Biochemist: The target is an elongation factor G-binding protein C-terminal treble-clef zinc-finger domain-containing protein from Propionibacteriales, possibly just one domain of it: MRALTESEVREGFVNATPAEMARLELPWWFGATLWDSLDYLGWVDPALPERGYLVADTSFGVVGAILRLPKNRPQGRRALCNLCYTQHRSQGALLMVARRAGKAGLNHNTVGTYICTDLACSLYLRGLRRAVGGGMMPETMDSDARIRRLQDNVEDFLGRVLVDG

The starting binder is a nanobody: QWQLVESGGGLVQAGGSLRLSCTASGFIFRIYLMAWYRQTAGNEREWVAFITGSGSTDYAKSVKGRFTISRDNAKNTVYLQMNSLKPEDTAVYYCATIYNSSGRQVERHWGQGTPVTVSS

This is the structural model for those sequences.
């Protein structure tokens, strides 16, 4: 993806409360981000393990969502990321939930999907990171097609956050 | 000046079909998310479907499996194919594009609407 400025990242969060925006810290490695290897920018809050961040350059602008990660300890279950389809051992993908933007979010309407716990979908698809105890699903898709599918799934997820239900 | 013009609305019997069209001008259509909304009297507009610039789609639960959104980038047009219509689908249907502008402002650009009436 193209490089995003700090301002673009902060201004992209469409479901954040003022308190959440005030607390939001970019990752310490933000200035060293390898943008060419990413389809979205994702990180877990260094102080709040139940809070994640996902930002992408989409067909509806730079859009980001604050994610809630569950505090759970599933044992032995395989988990499939619904964005990149990387297969993980337990806890490698979690159900992450975002409040919808606007009035729908104020009424506690949410959107959820299974996402790689480390928010590193782009790295798995490029072979820059290997899933512990699992891997890629057997597929006939080539690497470029899998990356486009990830980009489409990220846009779909963020579109669901953006549209009022 | 972004312009969206809906057409294809009308009166149809329950169980029937309609195809709505929305023609866009004044922006680079192929890169923007397009959506359909609908509104009944005395209510807020409700989201029906969207299609991204890349062609990914999603639908409201009430229409999933009956409605299909599509786009033709060569014609700057988005479509809504509505099948198995019910009286509850009676509304004014609006085409929209939605984007997050600077300063965390989600902006919605609307067409004028096209009325659909489904008789029982």
């Amino acid at each position: 993806m193209r490089a995003l400025t700090e301002s673009e990242v902060r201004e992209g969060f469409v479901n954040a409360t003022p308190a959440e925006m005030a607390r939001l810290e970019l990752p310490w490695w933000f200035g060293a981000t390898l943008w060419d290897s990413l389809d979205y920018l994702g990180w877990v809050d260094p102080a709040l393990p139940e809070r994640g961040y996902l930002v992408a350059d989409t067909s509806f602008g730079v859009v980001g969502a604050i994610l809630r990660l569950p505090k759970n300890r599933p044992q032995g279950r395989r988990a499939l990321c619904n964005l990149c389809y990387t297969q993980h051992r337990s806890q490698g993908a979690l159900l992450m939930v975002a409040r919808r933007a606007g009035k729908a979010g104020l009424n506690h309407n949410t959107v959820g999907t299974y996402i790689c716990t480390d928010l590193a979908c782009s790295l798995y698809l490029r072979g820059l990171r290997r899933a512990v105890g699992g891997g890629m699903m057997p597929e006939t898709m080539d690497s470029d097609a899998r990356i486009r599918r990830l980009q489409d799934n990220v846009e779909d997820f963020l579109g669901r956050v953006l549209v009022d239900g | 000046q972004w312009q969206l013009v809906e057409s294809g609305g009308g009166l149809v019997q329950a169980g029937g079909s309609l195809r709505l069209s929305c023609t866009a001008s004044g922006f680079i259509f192929r890169i923007y998310l397009m959506a359909w909304y609908r509104q009944t009297a005395g209510n807020e507009r409700e989201w029906v479907a969207f299609i991204t610039g890349s062609g990914s789609t999603d639908y409201a639960k009430s229409v999933k499996g009956r409605f299909t959104i599509s786009r033709d980038n060569a014609k700057n047009t988005v479509y809504l194919q509505m099948n198995s219509l019910k009286p509850e689908d009676t509304a004014v249907y609006y085409c929209a594009t939605i984007y997050n502008s600077s300063g965390r402002q989600v902006e919605r650009h609307w067409g004028q609407g096209t009325p659909v009436t489904v008789s029982s």

Where do they meet?

Structural biologist: Numbering each chain sequentially, without an antibody scheme, the site includes the target's helix around E155 to D164, its loop at S59 and F60, and its E11 to V14 stretch. It offers hydrophobic side chains, notably F60, L162 and V163, among charged residues and exposed backbone. All structures and outcomes here are computed rather than measured.

Biochemist: What does R108K in CDR3 do?

Structural biologist: Predicted binding is improved, making this the current lead. Arginine forms a salt bridge with the target's D164, whereas lysine keeps the charge but only grazes G165. Those contacts don't explain the gain.

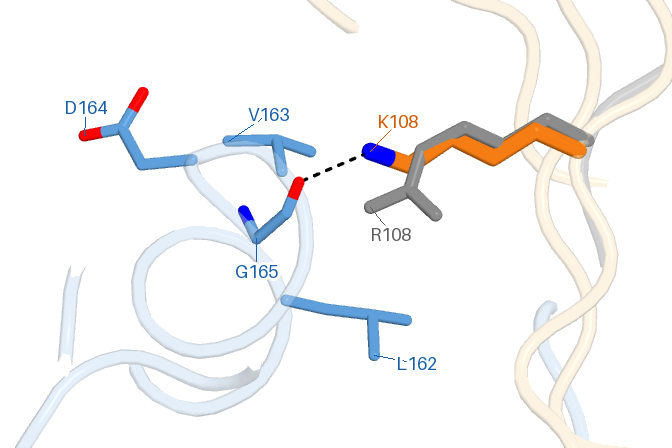
R108K beside target residues L162 to G165, with the old side chain gray, the new one orange and the target's residues blue. Here and below, any dashes link polar atoms that lie close in one sampled model; a bond that most other predictions lack is treated as absent in the text.

Biochemist: With K108 carried forward, what about N100E in CDR3?

Structural biologist: It scores far below the current lead. Asparagine hydrogen-bonds to the target's backbone at E11 and V62 and rests against V14 and V63, while its own backbone pairs with that of F60. Glutamate gives no reliable pose, perhaps partly because its side chain cannot donate hydrogen bonds.

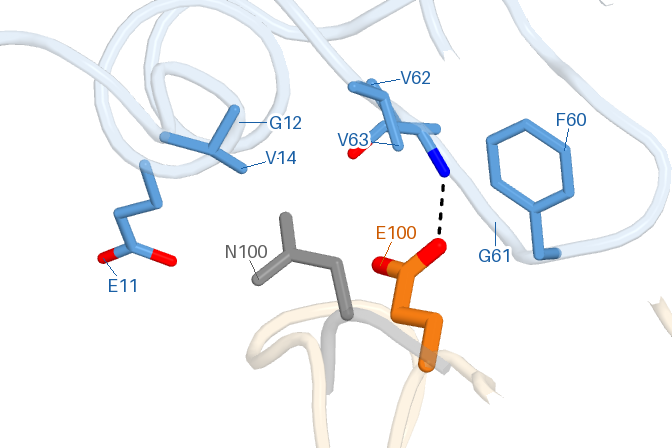
N100E with target residues E11, V14, F60, V62 and V63.

Biochemist: And I98N, in the same loop?

Structural biologist: Predicted binding is sharply reduced. Isoleucine lies against the target's L162 and V163, and the variant cannot be placed with confidence. A polar amide probably suits that hydrophobic patch poorly.

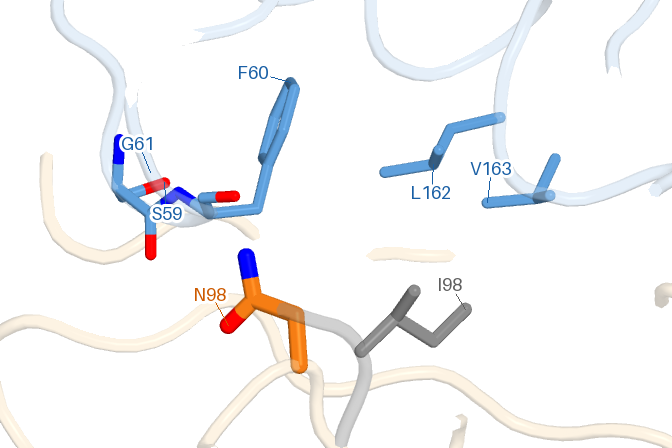
I98N overlaid on the earlier pose, near target residues F60, L162 and V163.

Biochemist: How does I28T+Y32L+T52K+N100D fare, spanning all three CDRs?

Structural biologist: The calculation strongly disfavors it. In the current lead, I28 has no stable contact, Y32 brushes the target's S59, and T52 hydrogen-bonds to the target's E155. The variant's placement is uncertain. Aspartate at 100 lacks asparagine's donor group, but any of the edits could contribute.

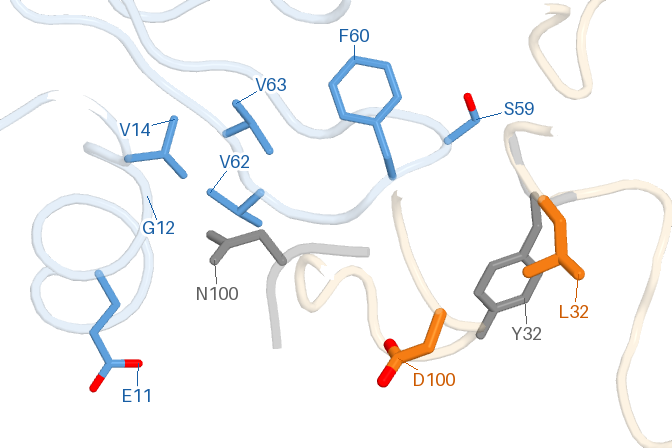
N100D and Y32L overlaid on the earlier pose, with target residues E11, S59, F60 and V62.

Biochemist: What happens with N100R alone?

Structural biologist: It is predicted to bind much worse, and no dependable pose emerges. Arginine can donate hydrogen bonds, so its length or charge may be the difficulty in replacing asparagine in this design.

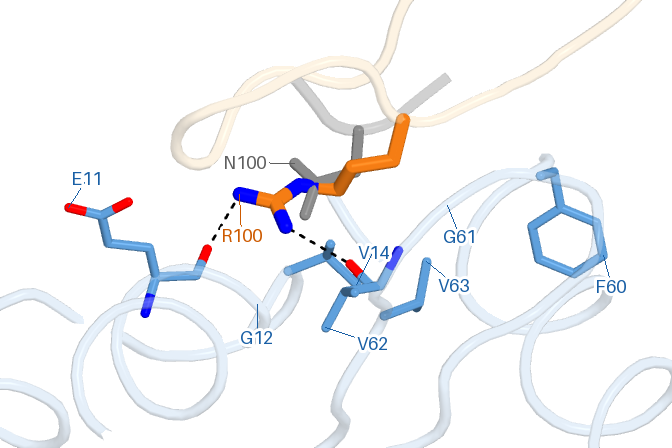
N100R among target residues E11, V14, F60, V62 and V63.

Biochemist: What about Y32V+T52S+Y59W+R104S?

Structural biologist: Predicted binding is greatly reduced. R104 in CDR3 lies against the target's E11 and M21 and hydrogen-bonds to the A16 backbone, while Y59 in CDR2 skims the target's R160. Serine probably lacks arginine's reach, but with several edits and no trustworthy structure, the cause stays open.

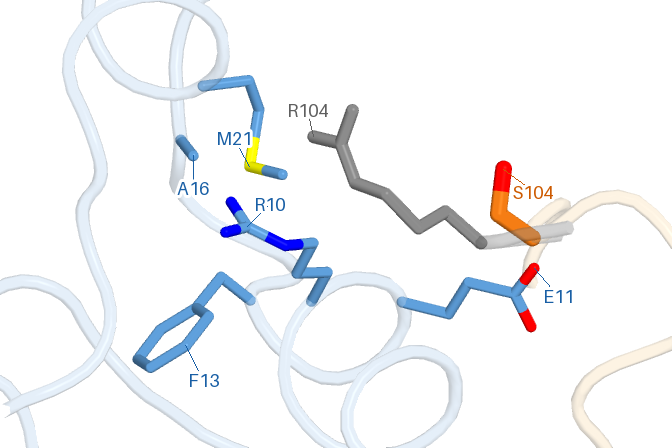
R104S overlaid on the earlier pose, beside target residues E11, A16 and M21.

Biochemist: And G53N+V106L, in CDR2 and CDR3?

Structural biologist: The pair scores far below the current lead. The G53 backbone hydrogen-bonds to the target's S59, and V106 nestles against the target's V14 and L162. Both replacements are larger, so crowding is plausible, though there is no reliable pose to show it.

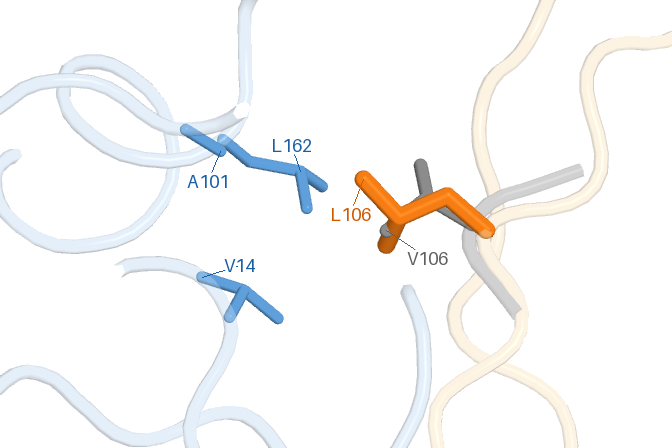
V106L with target residues V14, A101 and L162.

Biochemist: How does the round with Y32L+T52L+N100S+K108F go?

Structural biologist: It is predicted to bind worse. L52 trades threonine's hydrogen bond for packing against the target's F60, E155 and D156. S100 keeps only the backbone pairing with F60, L32 has no stable contact, and F108 grazes the target's L162. Despite some gains elsewhere, the binder's G53 and S54 lose hydrogen bonds. The lost polar contacts may outweigh the added packing.

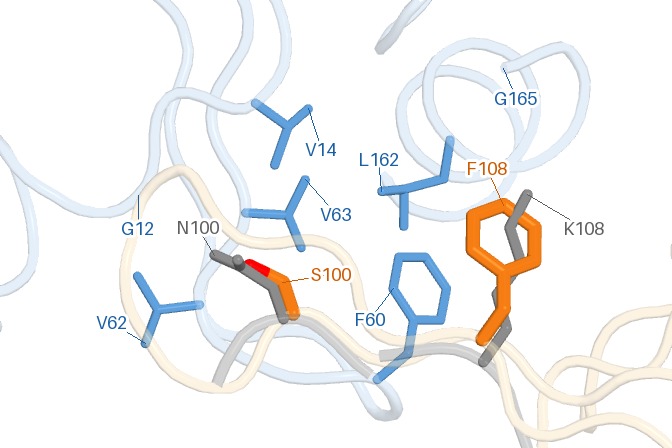
N100S and K108F with target residues F60, V62, L162 and G165.

Biochemist: What does G103M do in CDR3?

Structural biologist: It is disfavored by the calculation. Glycine's backbone hydrogen-bonds to the target's E11, which methionine merely brushes. Glycine may allow a loop shape that presents that bond.

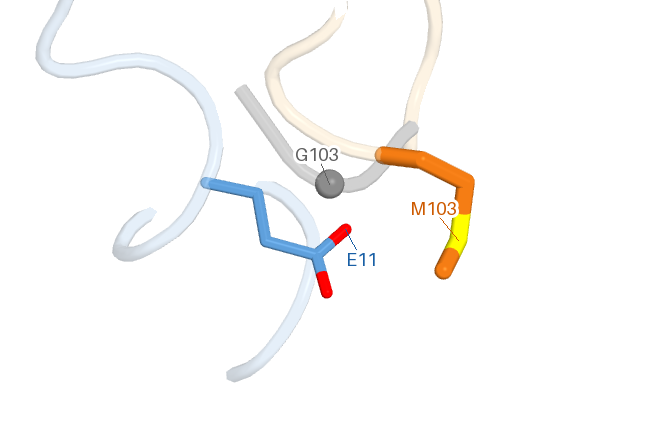
G103M beside target residue E11.

Biochemist: And Y32L+T52R+E107G+K108F?

Structural biologist: That set is predicted to destabilize the complex greatly. It removes the T52 side chain that meets the target's E155, while the binder's E107 has no lasting contact to lose. Arginine might seem suited to the acidic helix, yet no convincing pose results, and no single edit can be blamed.

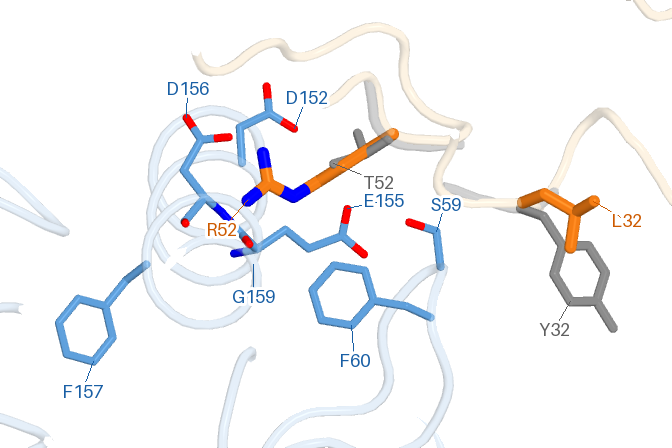
T52R and Y32L overlaid on the earlier pose, with target residues S59, F60, E155 and D156.

Biochemist: What about Y32Q+N100R?

Structural biologist: It scores below the current lead. Like asparagine, R100 hydrogen-bonds to the target's E11 and V62 backbone, but the binder's Y99 loses its packing against the target's F60 and G61, and the binder's S54 loses its bond to D152. The drop is smaller than with N100R alone, so Y32Q appears to help here, although Q32 makes no stable contact.

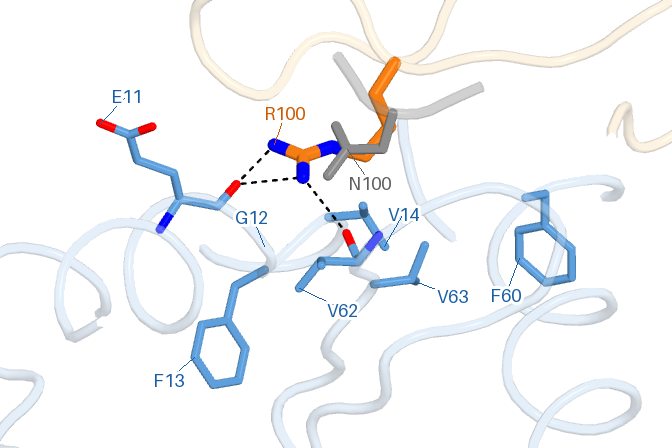
N100R with target residues E11, G12, V14, V62 and V63.

Biochemist: How does I31S+T52W+D58S+N100R fare?

Structural biologist: Predicted binding is greatly improved, and this becomes the current lead. Where threonine meets only E155, W52 spreads across the target's T58, F60, E155, L158, G159 and L162 and hydrogen-bonds to the E155 backbone. Also in CDR2, D58S exchanges a salt bridge with the target's R160 for a hydrogen bond to D156, removing a negative charge near that aspartate. R100 bonds to the target's G12 and V62 backbone and leans on F60, while S31 in CDR1 makes only glancing contact.

The binder's L33 also shifts from F60 to L162 and V163, and its Y37 now meets V163. The broad indole bridging loop and helix is an attractive explanation, but no variant isolates it.

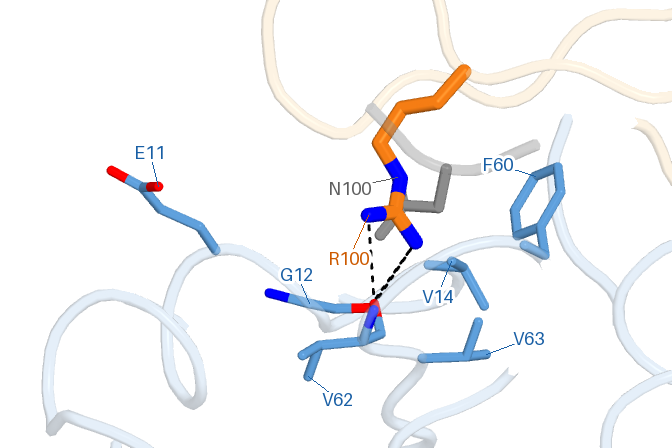
N100R with target residues G12, F60 and V62.

Biochemist: From that design, what does R100S+R104K do?

Structural biologist: It is predicted to bind far worse. R100 reaches the target's backbone, and R104 lies along the target's E11, F13 and M21. The variant has no credible pose. Smaller side chains may not maintain those contacts, even with the charge kept at 104.

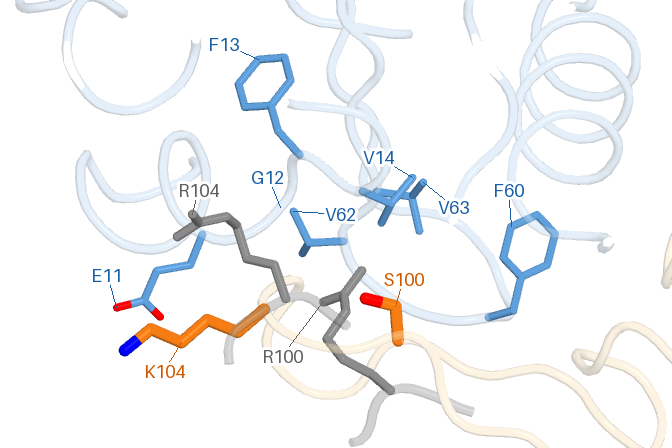
R100S and R104K with target residues E11, G12, F13, F60 and V62.

Biochemist: And S58N+Y99V?

Structural biologist: The calculation strongly disfavors it. N58 loses serine's hydrogen bond to the target's D156, while position 99 grazes the target's F60 either way. The binder's R100 even gains a bond to the E11 backbone. Losing the D156 bond may matter, but the contacts hardly explain so large a drop.

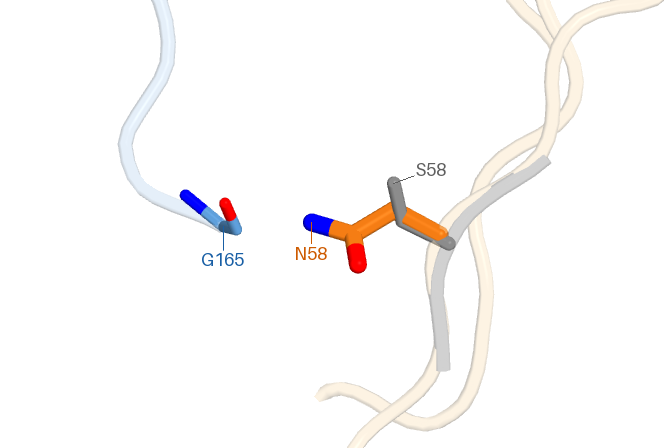
S58N with the old binder overlaid on the new pose, showing target residue G165.

Biochemist: What about the charge reversal E107K in CDR3?

Structural biologist: Predicted binding is essentially unchanged, so the current lead keeps E107. Neither side chain holds a contact with the target, which probably explains the indifference.

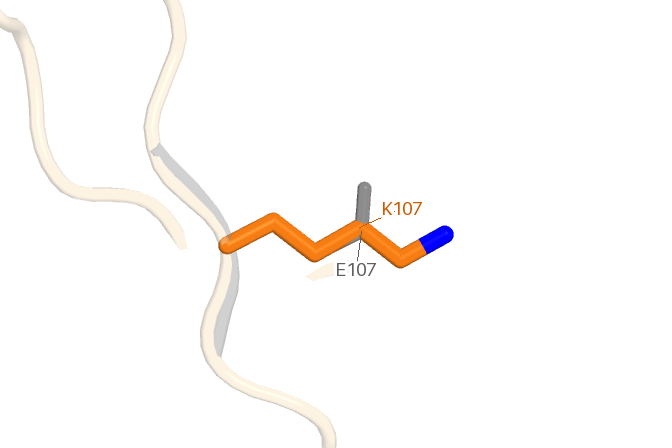
E107K, with no target residue close enough to draw.

Biochemist: What does R100N, restoring the starting residue, do?

Structural biologist: It scores far below the current lead. Arginine's contacts with the target's G12, V62 and F60 give way to an uncertain pose. Asparagine is favored in the earlier design and arginine here, so the preference seems to depend on one or more of the edits at 31, 52 and 58.

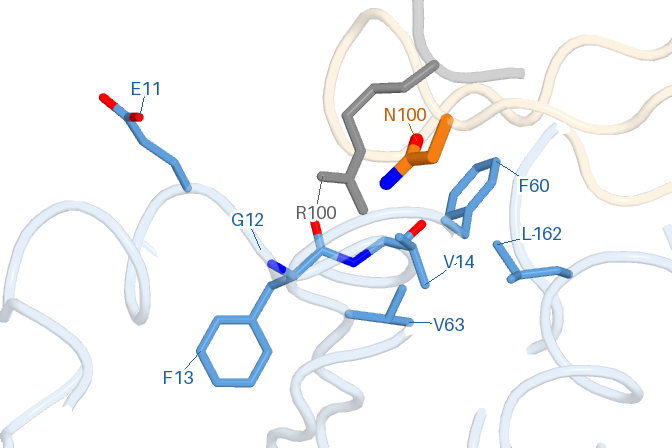
R100N overlaid on the earlier pose, near target residues G12, V14, F60 and V63.

Biochemist: And Y99P, next door?

Structural biologist: Predicted binding is sharply reduced. Tyrosine only brushes the target's F60, yet the variant cannot be reliably placed. Proline restricts the backbone and removes its amide hydrogen, which may distort CDR3 between I98 and R100.

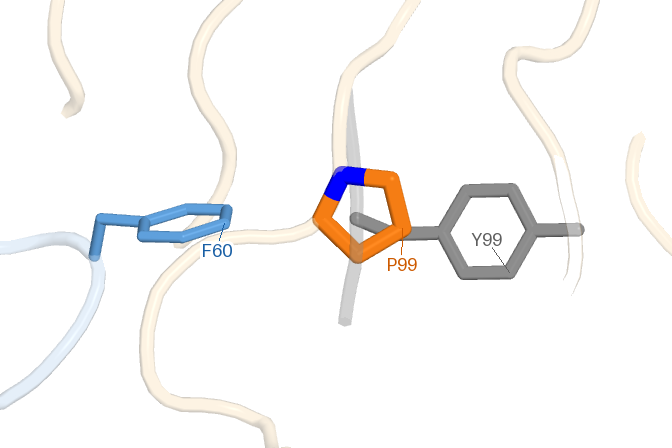
Y99P overlaid on the earlier pose, beside target residue F60.

Biochemist: How does R30S+Y32N fare in CDR1?

Structural biologist: It scores above the current lead and replaces it. Both side chains become smaller, and a positive charge goes. Neither position holds a target contact before or after, so the contacts leave the gain unexplained.

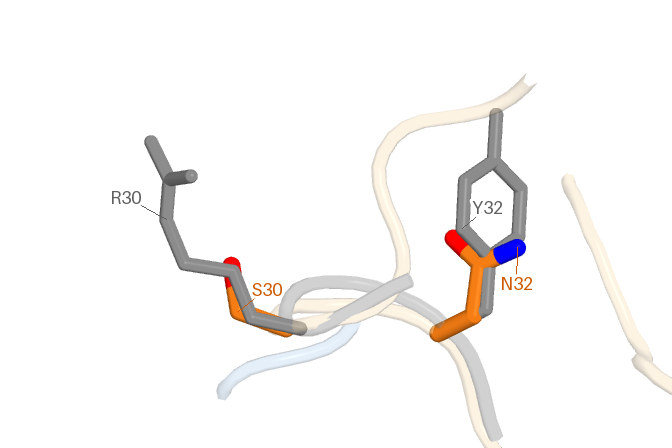
R30S and Y32N, with no target residue close enough to draw.

Biochemist: Which design is best overall?

Structural biologist: That one, which carries R30S+I31S+Y32N+T52W+D58S+N100R+R108K. It has a confidently modelled interface and is predicted to bind far better than the start: QWQLVESGGGLVQAGGSLRLSCTASGFIFSSNLMAWYRQTAGNEREWVAFIWGSGSTSYAKSVKGRFTISRDNAKNTVYLQMNSLKPEDTAVYYCATIYRSSGRQVEKHWGQGTPVTVSS

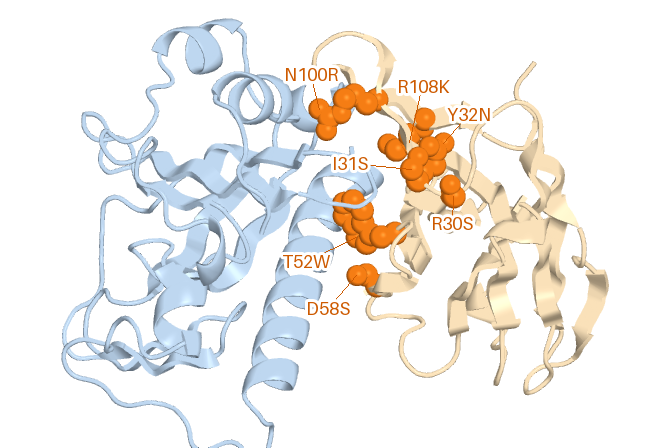
The whole final complex, with the target pale blue, the binder pale orange and side chains that differ from the start as orange spheres.

Biochemist: So what does this target want from a binder?

Structural biologist: The predictions favor hydrophobic cover over the target's F60 and the helix face bearing G159, L162 and V163. The binder supplies it with aromatic Y37, W47, F50 and W52 and aliphatic L33, I98 and V106. Beside that patch, small neutral residues suit the target's acidic E155 and D156, which hydrogen-bond to the binder's S54, S56 and S58. In CDR3, position 100 is best filled by a hydrogen-bond donor that reaches the target's backbone, arginine in the final setting and asparagine in the earlier one, while the long R104 covers the target's E11, F13 and M21. Lysine at binder position 108 and the pair S30 and N32 are also favored, for unclear reasons.

In the binder, the calculation disfavors asparagine at 98, proline at 99, glutamate at 100 and methionine in place of G103. Variants with a positive charge at 52, larger residues at 53 and 106, or a replacement for R104 also score far below their leads, though those edits appear only in combinations. Position 100 shows why no preference should be carried into a different design without checking it there.